# Antibody recognition of a bacterial cysteine methyltransferase

The target is a bacterial cysteine methyltransferase, or possibly one domain of it.

Target sequence: MSSKSPIRSSAAGKGRLRKKGGDAFAERVLKIVKKIPRGKVLTYGQVATLAGLPRAARVVGGILFKLGPESRLPWQRVINAQGKISTYRVGSGARQRALLEEEGHRFDRSGAVDLKAVRWWPAPKVLKELGIERDLAAVIRLRLDW

The site is a helical stretch from R134 to L144 that mixes charged and hydrophobic residues, together with the loop residues P54, R55, D145 and W146. The binder is an antibody Fv, numbered sequentially along each chain. Its residues are always marked heavy or light, and unmarked residues belong to the target.

Starting design: VH: QVQLQQSGPGLVKPSGTLSLTCAVSGASISGNVYLSWVRQSPGRGLEWIGGILDGVLTKYSPSLKSRVTMSVDQPKNQFSLHLTSVTAADTAVYYCARIPKNGDYWGQGTLVTVSS VL: DIQLTQSPSSLSVSVGDRVTITCRASQAISIFLAWYQQKPGKAPKLLLYAADNLGSGVPSRFSGSGSGTDFTLTISSLQPEDFATYYCQHFYLKIFFGGGTKVEIK

Modelled complex:
Amino acid sequence: MSSKSPIRSSAAGKGRLRKKGGDAFAERVLKIVKKIPRGKVLTYGQVATLAGLPRAARVVGGILFKLGPESRLPWQRVINAQGKISTYRVGSGARQRALLEEEGHRFDRSGAVDLKAVRWWPAPKVLKELGIERDLAAVIRLRLDW
Amino acid sequence: QVQLQQSGPGLVKPSGTLSLTCAVSGASISGNVYLSWVRQSPGRGLEWIGGILDGVLTKYSPSLKSRVTMSVDQPKNQFSLHLTSVTAADTAVYYCARIPKNGDYWGQGTLVTVSS
Amino acid sequence: DIQLTQSPSSLSVSVGDRVTITCRASQAISIFLAWYQQKPGKAPKLLLYAADNLGSGVPSRFSGSGSGTDFTLTISSLQPEDFATYYCQHFYLKIFFGGGTKVEIK
């Protein structure tokens, strides 16, 4: 799977508040990924959800693919909805697995981590730093599969 | 097995106070749960009254907020509804609900009639 | 406040029919739309959450779609136990219900 779509199309947020200067979704994605703790993960869909576009998992993948090999963002901590590494398709799968194993993650026979055990939910302070309103955080927690 | 058991009077005089209690067994009312009251009448369908997230964040329906109070009794694992200054328009079946992650549990419903 | 408008208000249908019910929100609500089924004398039962996710134990003949303002509940082949009233609901700590759609036997 690859994202060939222009990433810059989103002015669609009905939150009524738009960030100055353009690619607000991509900035939120990178800010969220930066804060994922060692030993924890998020799925692409979960990053998209926290960034305000719950159905934009493929766009998140595209944003992370554009990170250069020298990026210090913890891109390895983003995995697919099955708890598996999807970067084998782009040649980074073995590296991602090695990084996650170094962080203490264990993969089962199918190549999956136990998402229930290792998925991250940000503390209230971190949610505030990410600009995620309390009511949105509650809705995500209660009505989305976290 | 989670059960929500409602109790309280089914007949309330006009201008009085409607008071209902929801007793929860099989699960805690504390933690990451939303506790809510909803009512239903033939003229208005399902109508949300209010809710409490995590025992601390309370929201009420704008149309009822001047008359409604919800409370939580954590030792008894119960939560309650109080609606003051009732009229015939408040006659309805009242439901409590416990909404944990990705699901919900509802009480059996209580018909409350407001009549002299 | 959010208004949810369901269409139609009632349906008269036969077992085996494909049933489609719509819900329109007065402003964009992303995917935070749920569907409930209610039978007479019973509390509502959650069918779908987040627009298109099936609740626990809900048969696969139920499906949902939509985001933003326009949402659809579909029953691919109506069964006898599906005659009920269906409600859409938006949850953003405050709760908003649609007016309901009664699905009854023809």
């Amino acid at each position: 799977m690859s994202s060939k779509s222009p990433i810059r199309s989103s002015a669609a947020g009905k939150g009524r508040l738009r960030k100055k200067g353009g690619d607000a979704f991509a900035e939120r994605v990178l800010k969220i990924v930066k804060k994922i703790p060692r030993g924890k993960v998020l799925t692409y869909g979960q990053v998209a959800t926290l960034a305000g576009l719950p159905r934009a998992a493929r766009v998140v993948g595209g944003i992370l693919f554009k990170l250069g090999p020298e990026s210090r963002l913890p891109w390895q901590r983003v995995i697919n909805a099955q708890g598996k590494i999807s970067t084998y398709r782009v040649g980074s799968g073995a590296r991602q697995r090695a990084l996650l194993e170094e962080e203490g993650h264990r993969f089962d026979r199918s190549g999956a981590v136990d998402l229930k055990a290792v998925r991250w939910w940000p503390a209230p302070k971190v949610l505030k730093e990410l600009g995620i309103e309390r009511d949105l955080a509650a809705v995500i927690r209660l009505r989305l599969d976290w | 097995q989670v059960q929500l058991q409602q109790s309280g009077p089914g007949l309330v005089k006009p201008s009085g106070t409607l008071s209902l209690t929801c007793a929860v067994s099989g699960a805690s009312i504390s933690g990451n749960v939303y506790l809510s009251w909803v009512r239903q009448s033939p003229g208005r369908g399902l109508e949300w009254i209010g809710g409490i997230l995590d025992g601390v964040l309370t929201k009420y329906s704008p149309s009822l907020k001047s008359r409604v109070t919800m409370s939580v009794d954590q030792p008894k694992n119960q939560f309650s509804l109080h609606l003051t200054s009732v009229t015939a328009a408040d006659t309805a079946v009242y439901y409590c609900a416990r909404i944990p992650k990705n699901g919900d549990y509802w009480g059996q419903g209580t018909l409350v009639t407001v009549s002299s | 406040d959010i208004q949810l408008t369901q269409s139609p208000s009632s349906l008269s249908v036969s077992v085996g029919d494909r049933v489609t019910i719509t819900c329109r929100a007065s402003q964009a609500i992303s995917i935070f739309l749920a569907w409930y089924q209610q039978k007479p004398g019973k509390a509502p039962k959650l069918l779908l959450y987040a627009a298109d996710n099936l609740g626990s134990g809900v048969p696969s003949r139920f499906s949902g779609s939509g985001s933003g303002t326009d949402f659809t509940l579909t029953i691919s082949s109506l069964q006898p136990e599906d005659f009920a009233t269906y409600y859409c609901q938006h949850f953003y700590l405050k709760i908003f219900f649609g007016g309901g759609t009664k699905v009854e036997i023809k």

All structures and outcomes here are computed predictions, and none comes from an assay. Each variant is compared with the reference, the best design up to that point, beginning with the starting design.

## Light Y49D and Y92I

With Y to D at light position 49 and Y to I at light position 92, the modelled interface deteriorates sharply. The aspartate replaces framework packing on R143 with a salt bridge, and the isoleucine in CDR-L3 still covers D135, L136 and V139. However, the pose shifts, and the heavy chain loses contact with R134 and W146. The new charge pair apparently cannot compensate, and the edits are dropped.

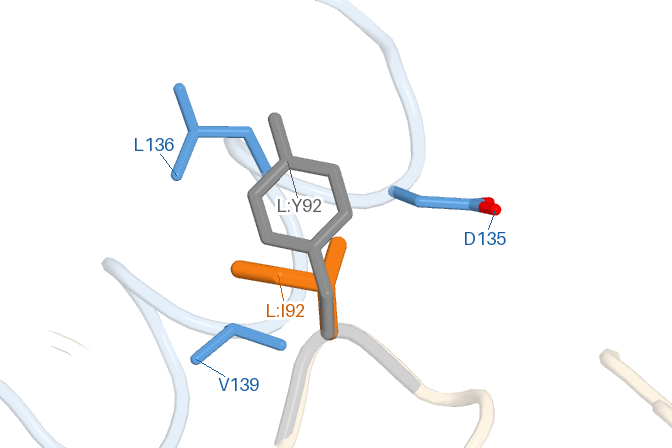
Light Y92I beside D135, L136 and V139, with the old binder laid onto the new pose, the old side chain gray, the new one orange and target residues blue. These views use one predicted model apiece and draw its polar contacts as dashes; the text goes by what most predictions agree on, which may be fewer bonds.

## Light Q27M and F91Y

Changing Q to M at light position 27 and F to Y at light position 91 is predicted to be very damaging. Light Q27 has no lasting target contact, whereas light F91 lies against L142 and R143. An added hydroxyl may suit that spot poorly, but the variant cannot be placed reliably, so the cause is uncertain.

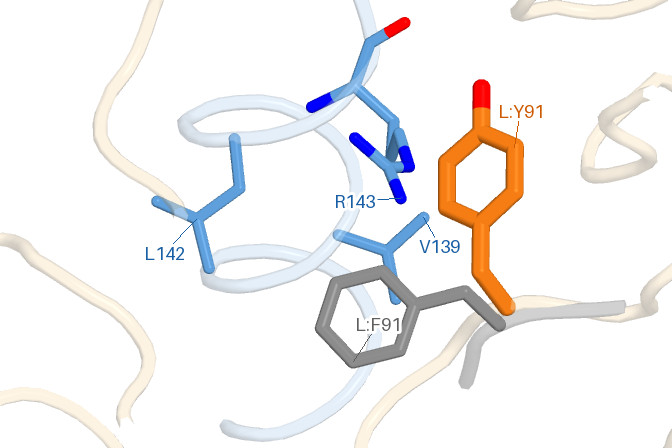
Light F91Y with V139, L142 and R143, the variant laid onto the earlier pose.

## Light Y92H and L93Y

A variant with Y to H at light position 92 and L to Y at light position 93 is far inferior by the score. The original CDR-L3 pair covers D135, L136, A138 and V139. The new pair yields no trustworthy pose, leaving its contacts unknown.

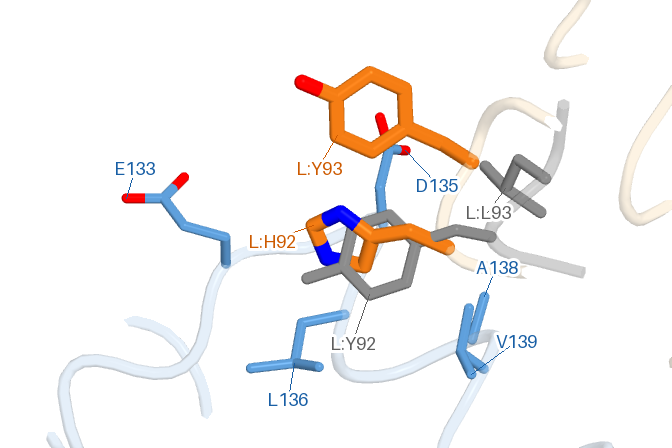
Light Y92H and L93Y with E133, D135, L136, A138 and V139.

## Heavy G103Y and D104A

The modelled interaction gets much weaker with G to Y at heavy position 103 and D to A at heavy position 104. Both original CDR-H3 residues graze R143, and neither replacement keeps a steady contact. The heavy chain gains packing on L142 but loses R134 and W146. Lost loop flexibility or the missing negative charge could be responsible.

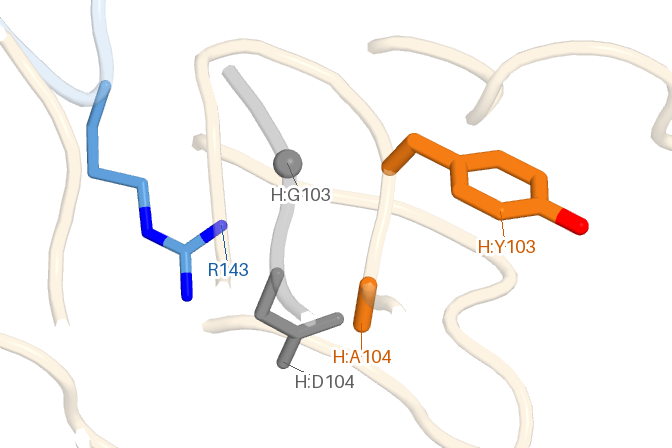
Heavy G103Y and D104A near R143.

## Heavy V56E

Exchanging V for E at heavy position 56 is predicted to be tolerated, with no clear gain. Neither side chain in this CDR-H2 position engages the target consistently, so the starting design remains the reference.

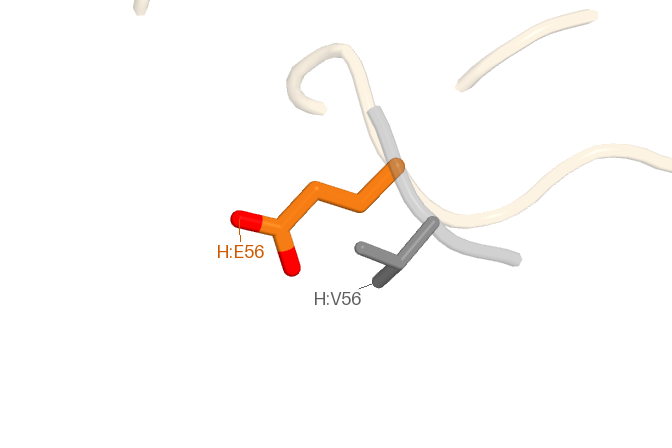
Heavy V56E, with no target residue near enough to draw.

## Heavy P100K and K101G

With P to K at heavy position 100 and K to G at heavy position 101, the modelled interface improves. The old proline only brushes L142, and the old lysine, though hydrogen-bonded to the W146 backbone, sits near the like charge of R119. Now heavy K100 forms a salt bridge with D145, while the backbone of heavy G101 hydrogen-bonds to R143 and the L142 backbone.

In CDR-H1, heavy N32 gains R141 and heavy Y34 gains L142, although the heavy K59 salt bridge to D135 and some packing on R134 and R55 disappear. Moving the positive charge toward an acid plausibly helps, as may glycine's close approach. Both edits enter the reference.

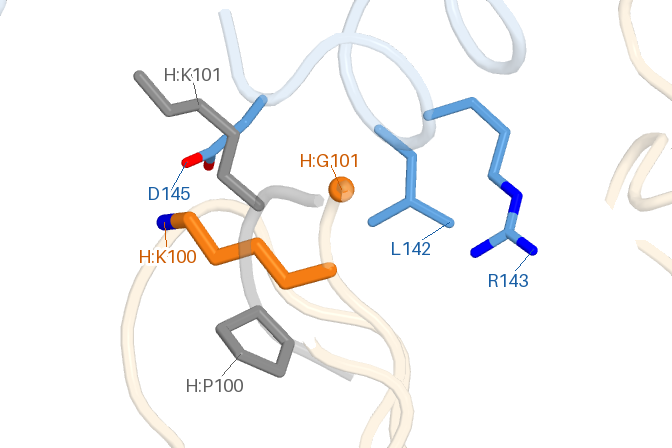
Heavy P100K and K101G with L142, R143 and D145, the old binder laid onto the new pose.

## Heavy G101Y and D104Q

Replacing G with Y at heavy position 101 and D with Q at heavy position 104 makes the modelled interaction far weaker. In the reference, the glycine bonds through its backbone and heavy D104 forms a salt bridge with R143. No dependable pose emerges for the variant. A ring may obstruct the backbone approach, and glutamine cannot supply the charge.

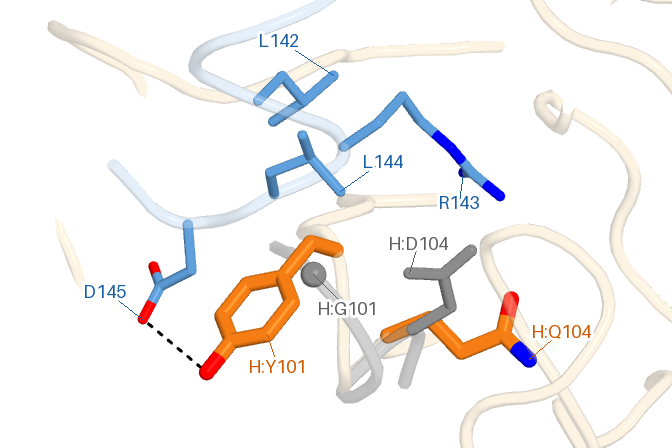
Heavy G101Y and D104Q with L142, R143, L144 and D145.

## Light F32S and F91Y

The combination of F to S at light position 32 and F to Y at light position 91 is inferior by the score. Light F32 in CDR-L1 spans V139, I140, R143 and L144, while serine reaches only D135 and V139. Light Y91 keeps L142 but trades V139 for A138. The pose moves and the salt bridges to D145 and R55 break, suggesting that one or both phenylalanines help seat the helix.

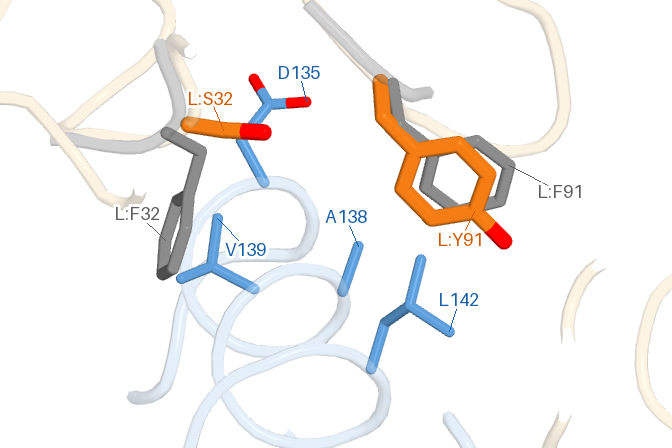
Light F32S and F91Y with D135, A138, V139 and L142, the old binder laid onto the new pose.

## Light Y92R

On its own, Y to R at light position 92 is predicted to be advantageous. The tyrosine hydrogen-bonds to E133 and rests on D135, L136 and V139. Arginine concentrates on D135, packing against it and forming a salt bridge, while heavy I99 gains contact with L142. Charge pairing seems worth more here than broad coverage, and the edit is carried forward.

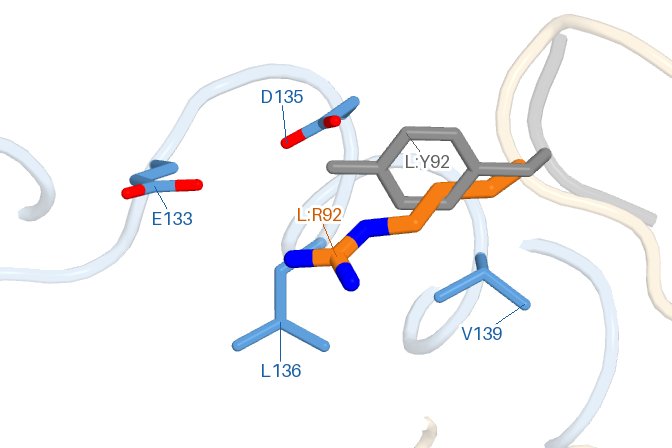
Light Y92R with E133, D135, L136 and V139.

## Heavy D104Y and light Y49G

The modelled interface deteriorates greatly with D to Y at heavy position 104 and Y to G at light position 49. Both positions face R143. The new tyrosine packs on it and hydrogen-bonds to it, but the salt bridge is gone, and glycine offers almost no surface. Heavy G101 and light Q89 also lose their hydrogen bonds to R143, which appears to depend on a whole surrounding network.

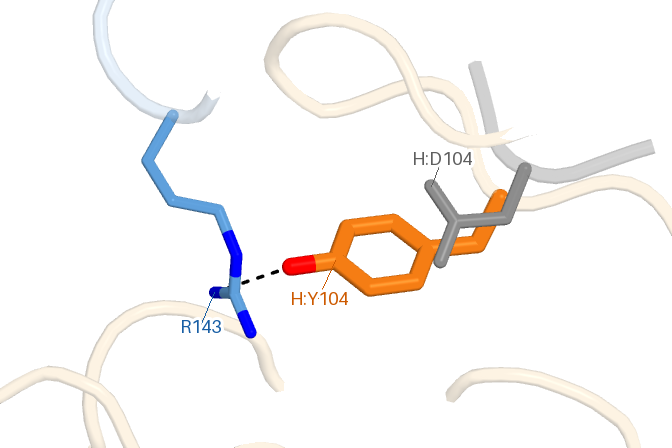
Heavy D104Y beside R143.

## Heavy L57N

Substituting N for L at heavy position 57 leaves the score about level. In the current reference this CDR-H2 leucine lies on R134, a contact that asparagine does not maintain. That packing seems to contribute little, and leucine stays.

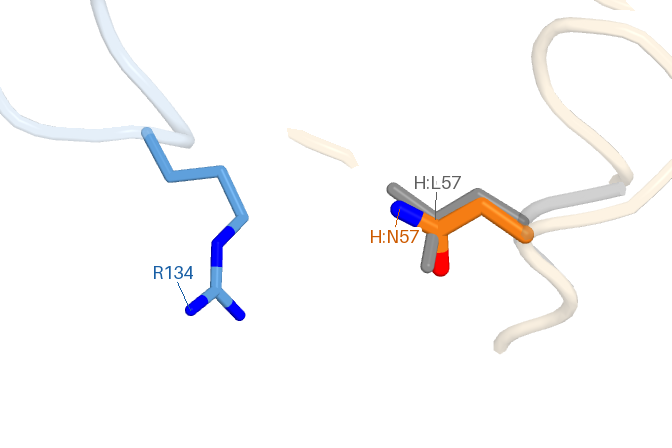
Heavy L57N near R134.

## Light I31F

With I to F at light position 31, the modelled interaction gets weaker. Isoleucine in CDR-L1 rests on P54 and R55, whereas the ring lies on G52 and P54. Neighbouring light F32 loses R143 and L144, and light Q89 loses its bond to R143. The extra bulk may disturb contacts along the helix.

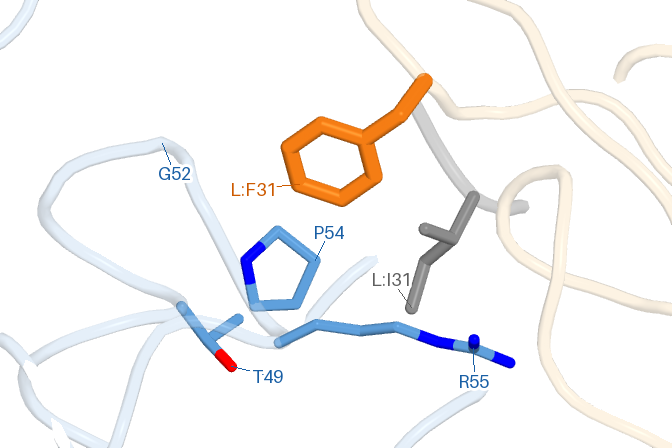
Light I31F with T49, G52, P54 and R55.

## Heavy L57I

The edit L to I at heavy position 57 is predicted to be neutral. Like asparagine, isoleucine lets go of R134 at no evident cost, and the reference is unchanged.

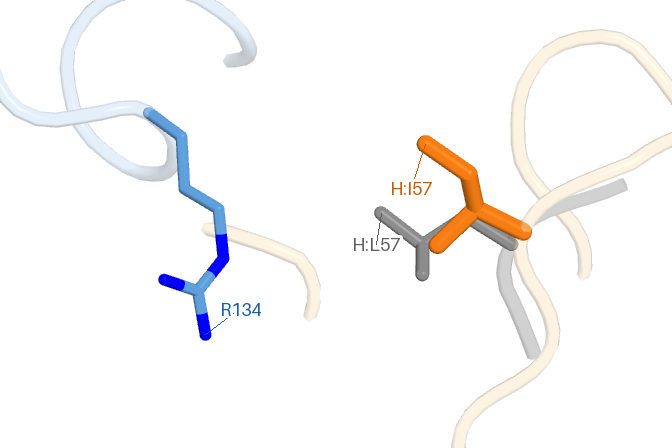
Heavy L57I near R134.

## Heavy L53Y and L57F

A variant carrying L to Y at heavy position 53 and L to F at heavy position 57 is superior by the score. Heavy L53 only skims A138 and L142, while tyrosine packs against both. Phenylalanine keeps the contact with R134. The larger rings probably fill the space between CDR-H2 and the helix more fully, though their separate shares are unknown. Both join the reference.

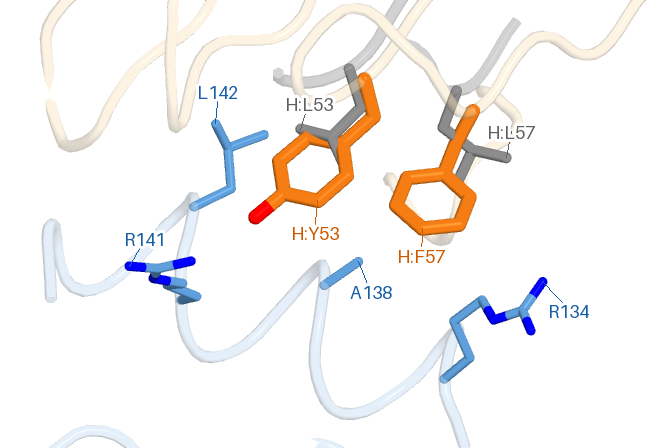
Heavy L53Y and L57F with R134, A138, R141 and L142.

## Heavy Y53E

Changing Y to E at heavy position 53 is predicted to be damaging. Glutamate forms a salt bridge with R134 but abandons A138 and L142. Heavy F57 also loses R134, and light L93 loses A138. Covering the hydrophobic patch appears to matter more than pairing with this arginine.

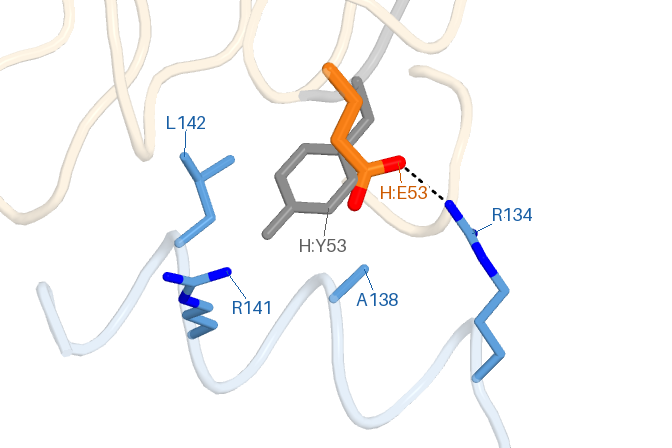
Heavy Y53E with R134, A138, R141 and L142.

## Light I31Y and L93F

The modelled interface deteriorates with I to Y at light position 31 and L to F at light position 93. Each ring keeps its predecessor's partners: P54 and R55 for the tyrosine, and R134, D135 and A138 for the phenylalanine. Light Y49 loses its packing on R143, but the contacts otherwise explain little.

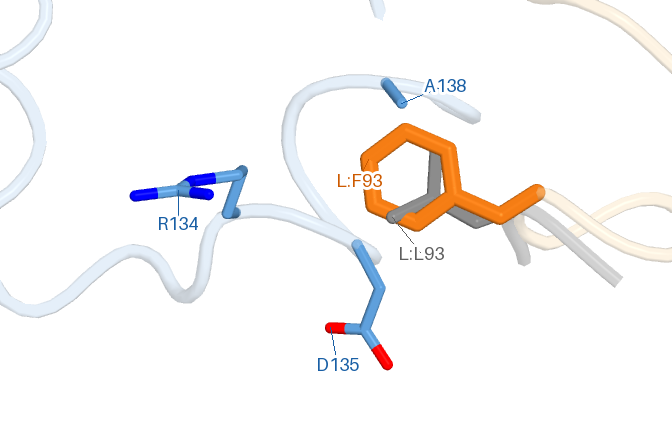
Light L93F with R134, D135 and A138.

## Light I31F with heavy Y53 and F57

In the current reference, I to F at light position 31 is again inferior by the score. The ring keeps P54 and exchanges R55 for L144, while light Y49 comes off R143. Every variant with a ring here loses some packing on R143, which suggests that the bulk displaces other binder residues.

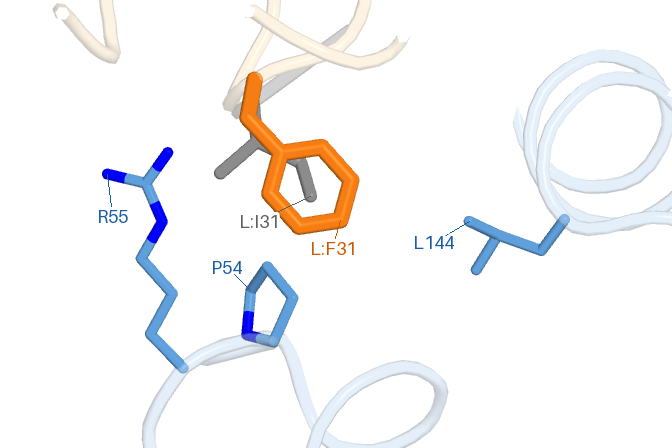
Light I31F with P54, R55 and L144.

## What this target wants from a binder

The best design combines heavy L53Y, L57F, P100K and K101G with light Y92R. It is far superior to the start by the score, and its interface is predicted with confidence.

Final design: VH: QVQLQQSGPGLVKPSGTLSLTCAVSGASISGNVYLSWVRQSPGRGLEWIGGIYDGVFTKYSPSLKSRVTMSVDQPKNQFSLHLTSVTAADTAVYYCARIKGNGDYWGQGTLVTVSS VL: DIQLTQSPSSLSVSVGDRVTITCRASQAISIFLAWYQQKPGKAPKLLLYAADNLGSGVPSRFSGSGSGTDFTLTISSLQPEDFATYYCQHFRLKIFFGGGTKVEIK

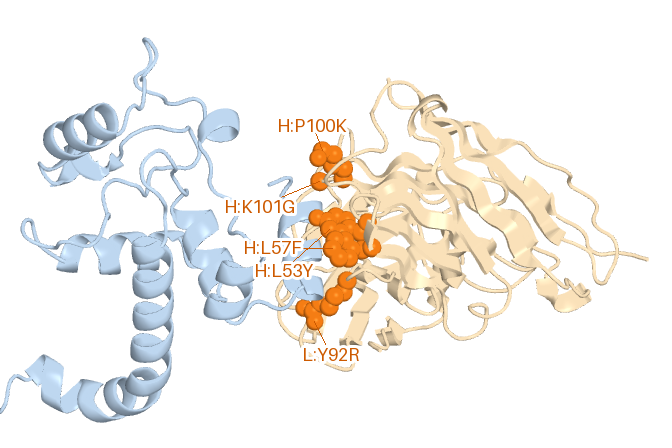
The final complex, with the target pale blue, the binder pale orange and the side chains that differ from the start as orange spheres.

The predictions favor hydrophobic cover along the helix. Heavy Y34, Y53 and I99 and light F91 gather around L142, while light F32 spans V139, I140, R143 and L144. Aliphatic side chains suit light position 31, against P54 and R55, and probably light position 93. Heavy position 57 is more permissive, and heavy position 56 makes no steady contact.

Around this core, the models favor complementary charges: heavy K100 for D145, light R92 for D135, heavy D104 for R143 and light D52 for R55. They also favor keeping R143 enclosed by the ring of light Y49, the amide of light Q89 and the backbone of a glycine at heavy position 101.

The changes to avoid are aromatic bulk at light position 31 and an acid at heavy position 53. Evidence from paired edits also argues against removing the charge of heavy D104 or replacing light F32, Y49 or F91. In these predictions, a new salt bridge is a poor trade when it costs hydrophobic cover on A138 and L142.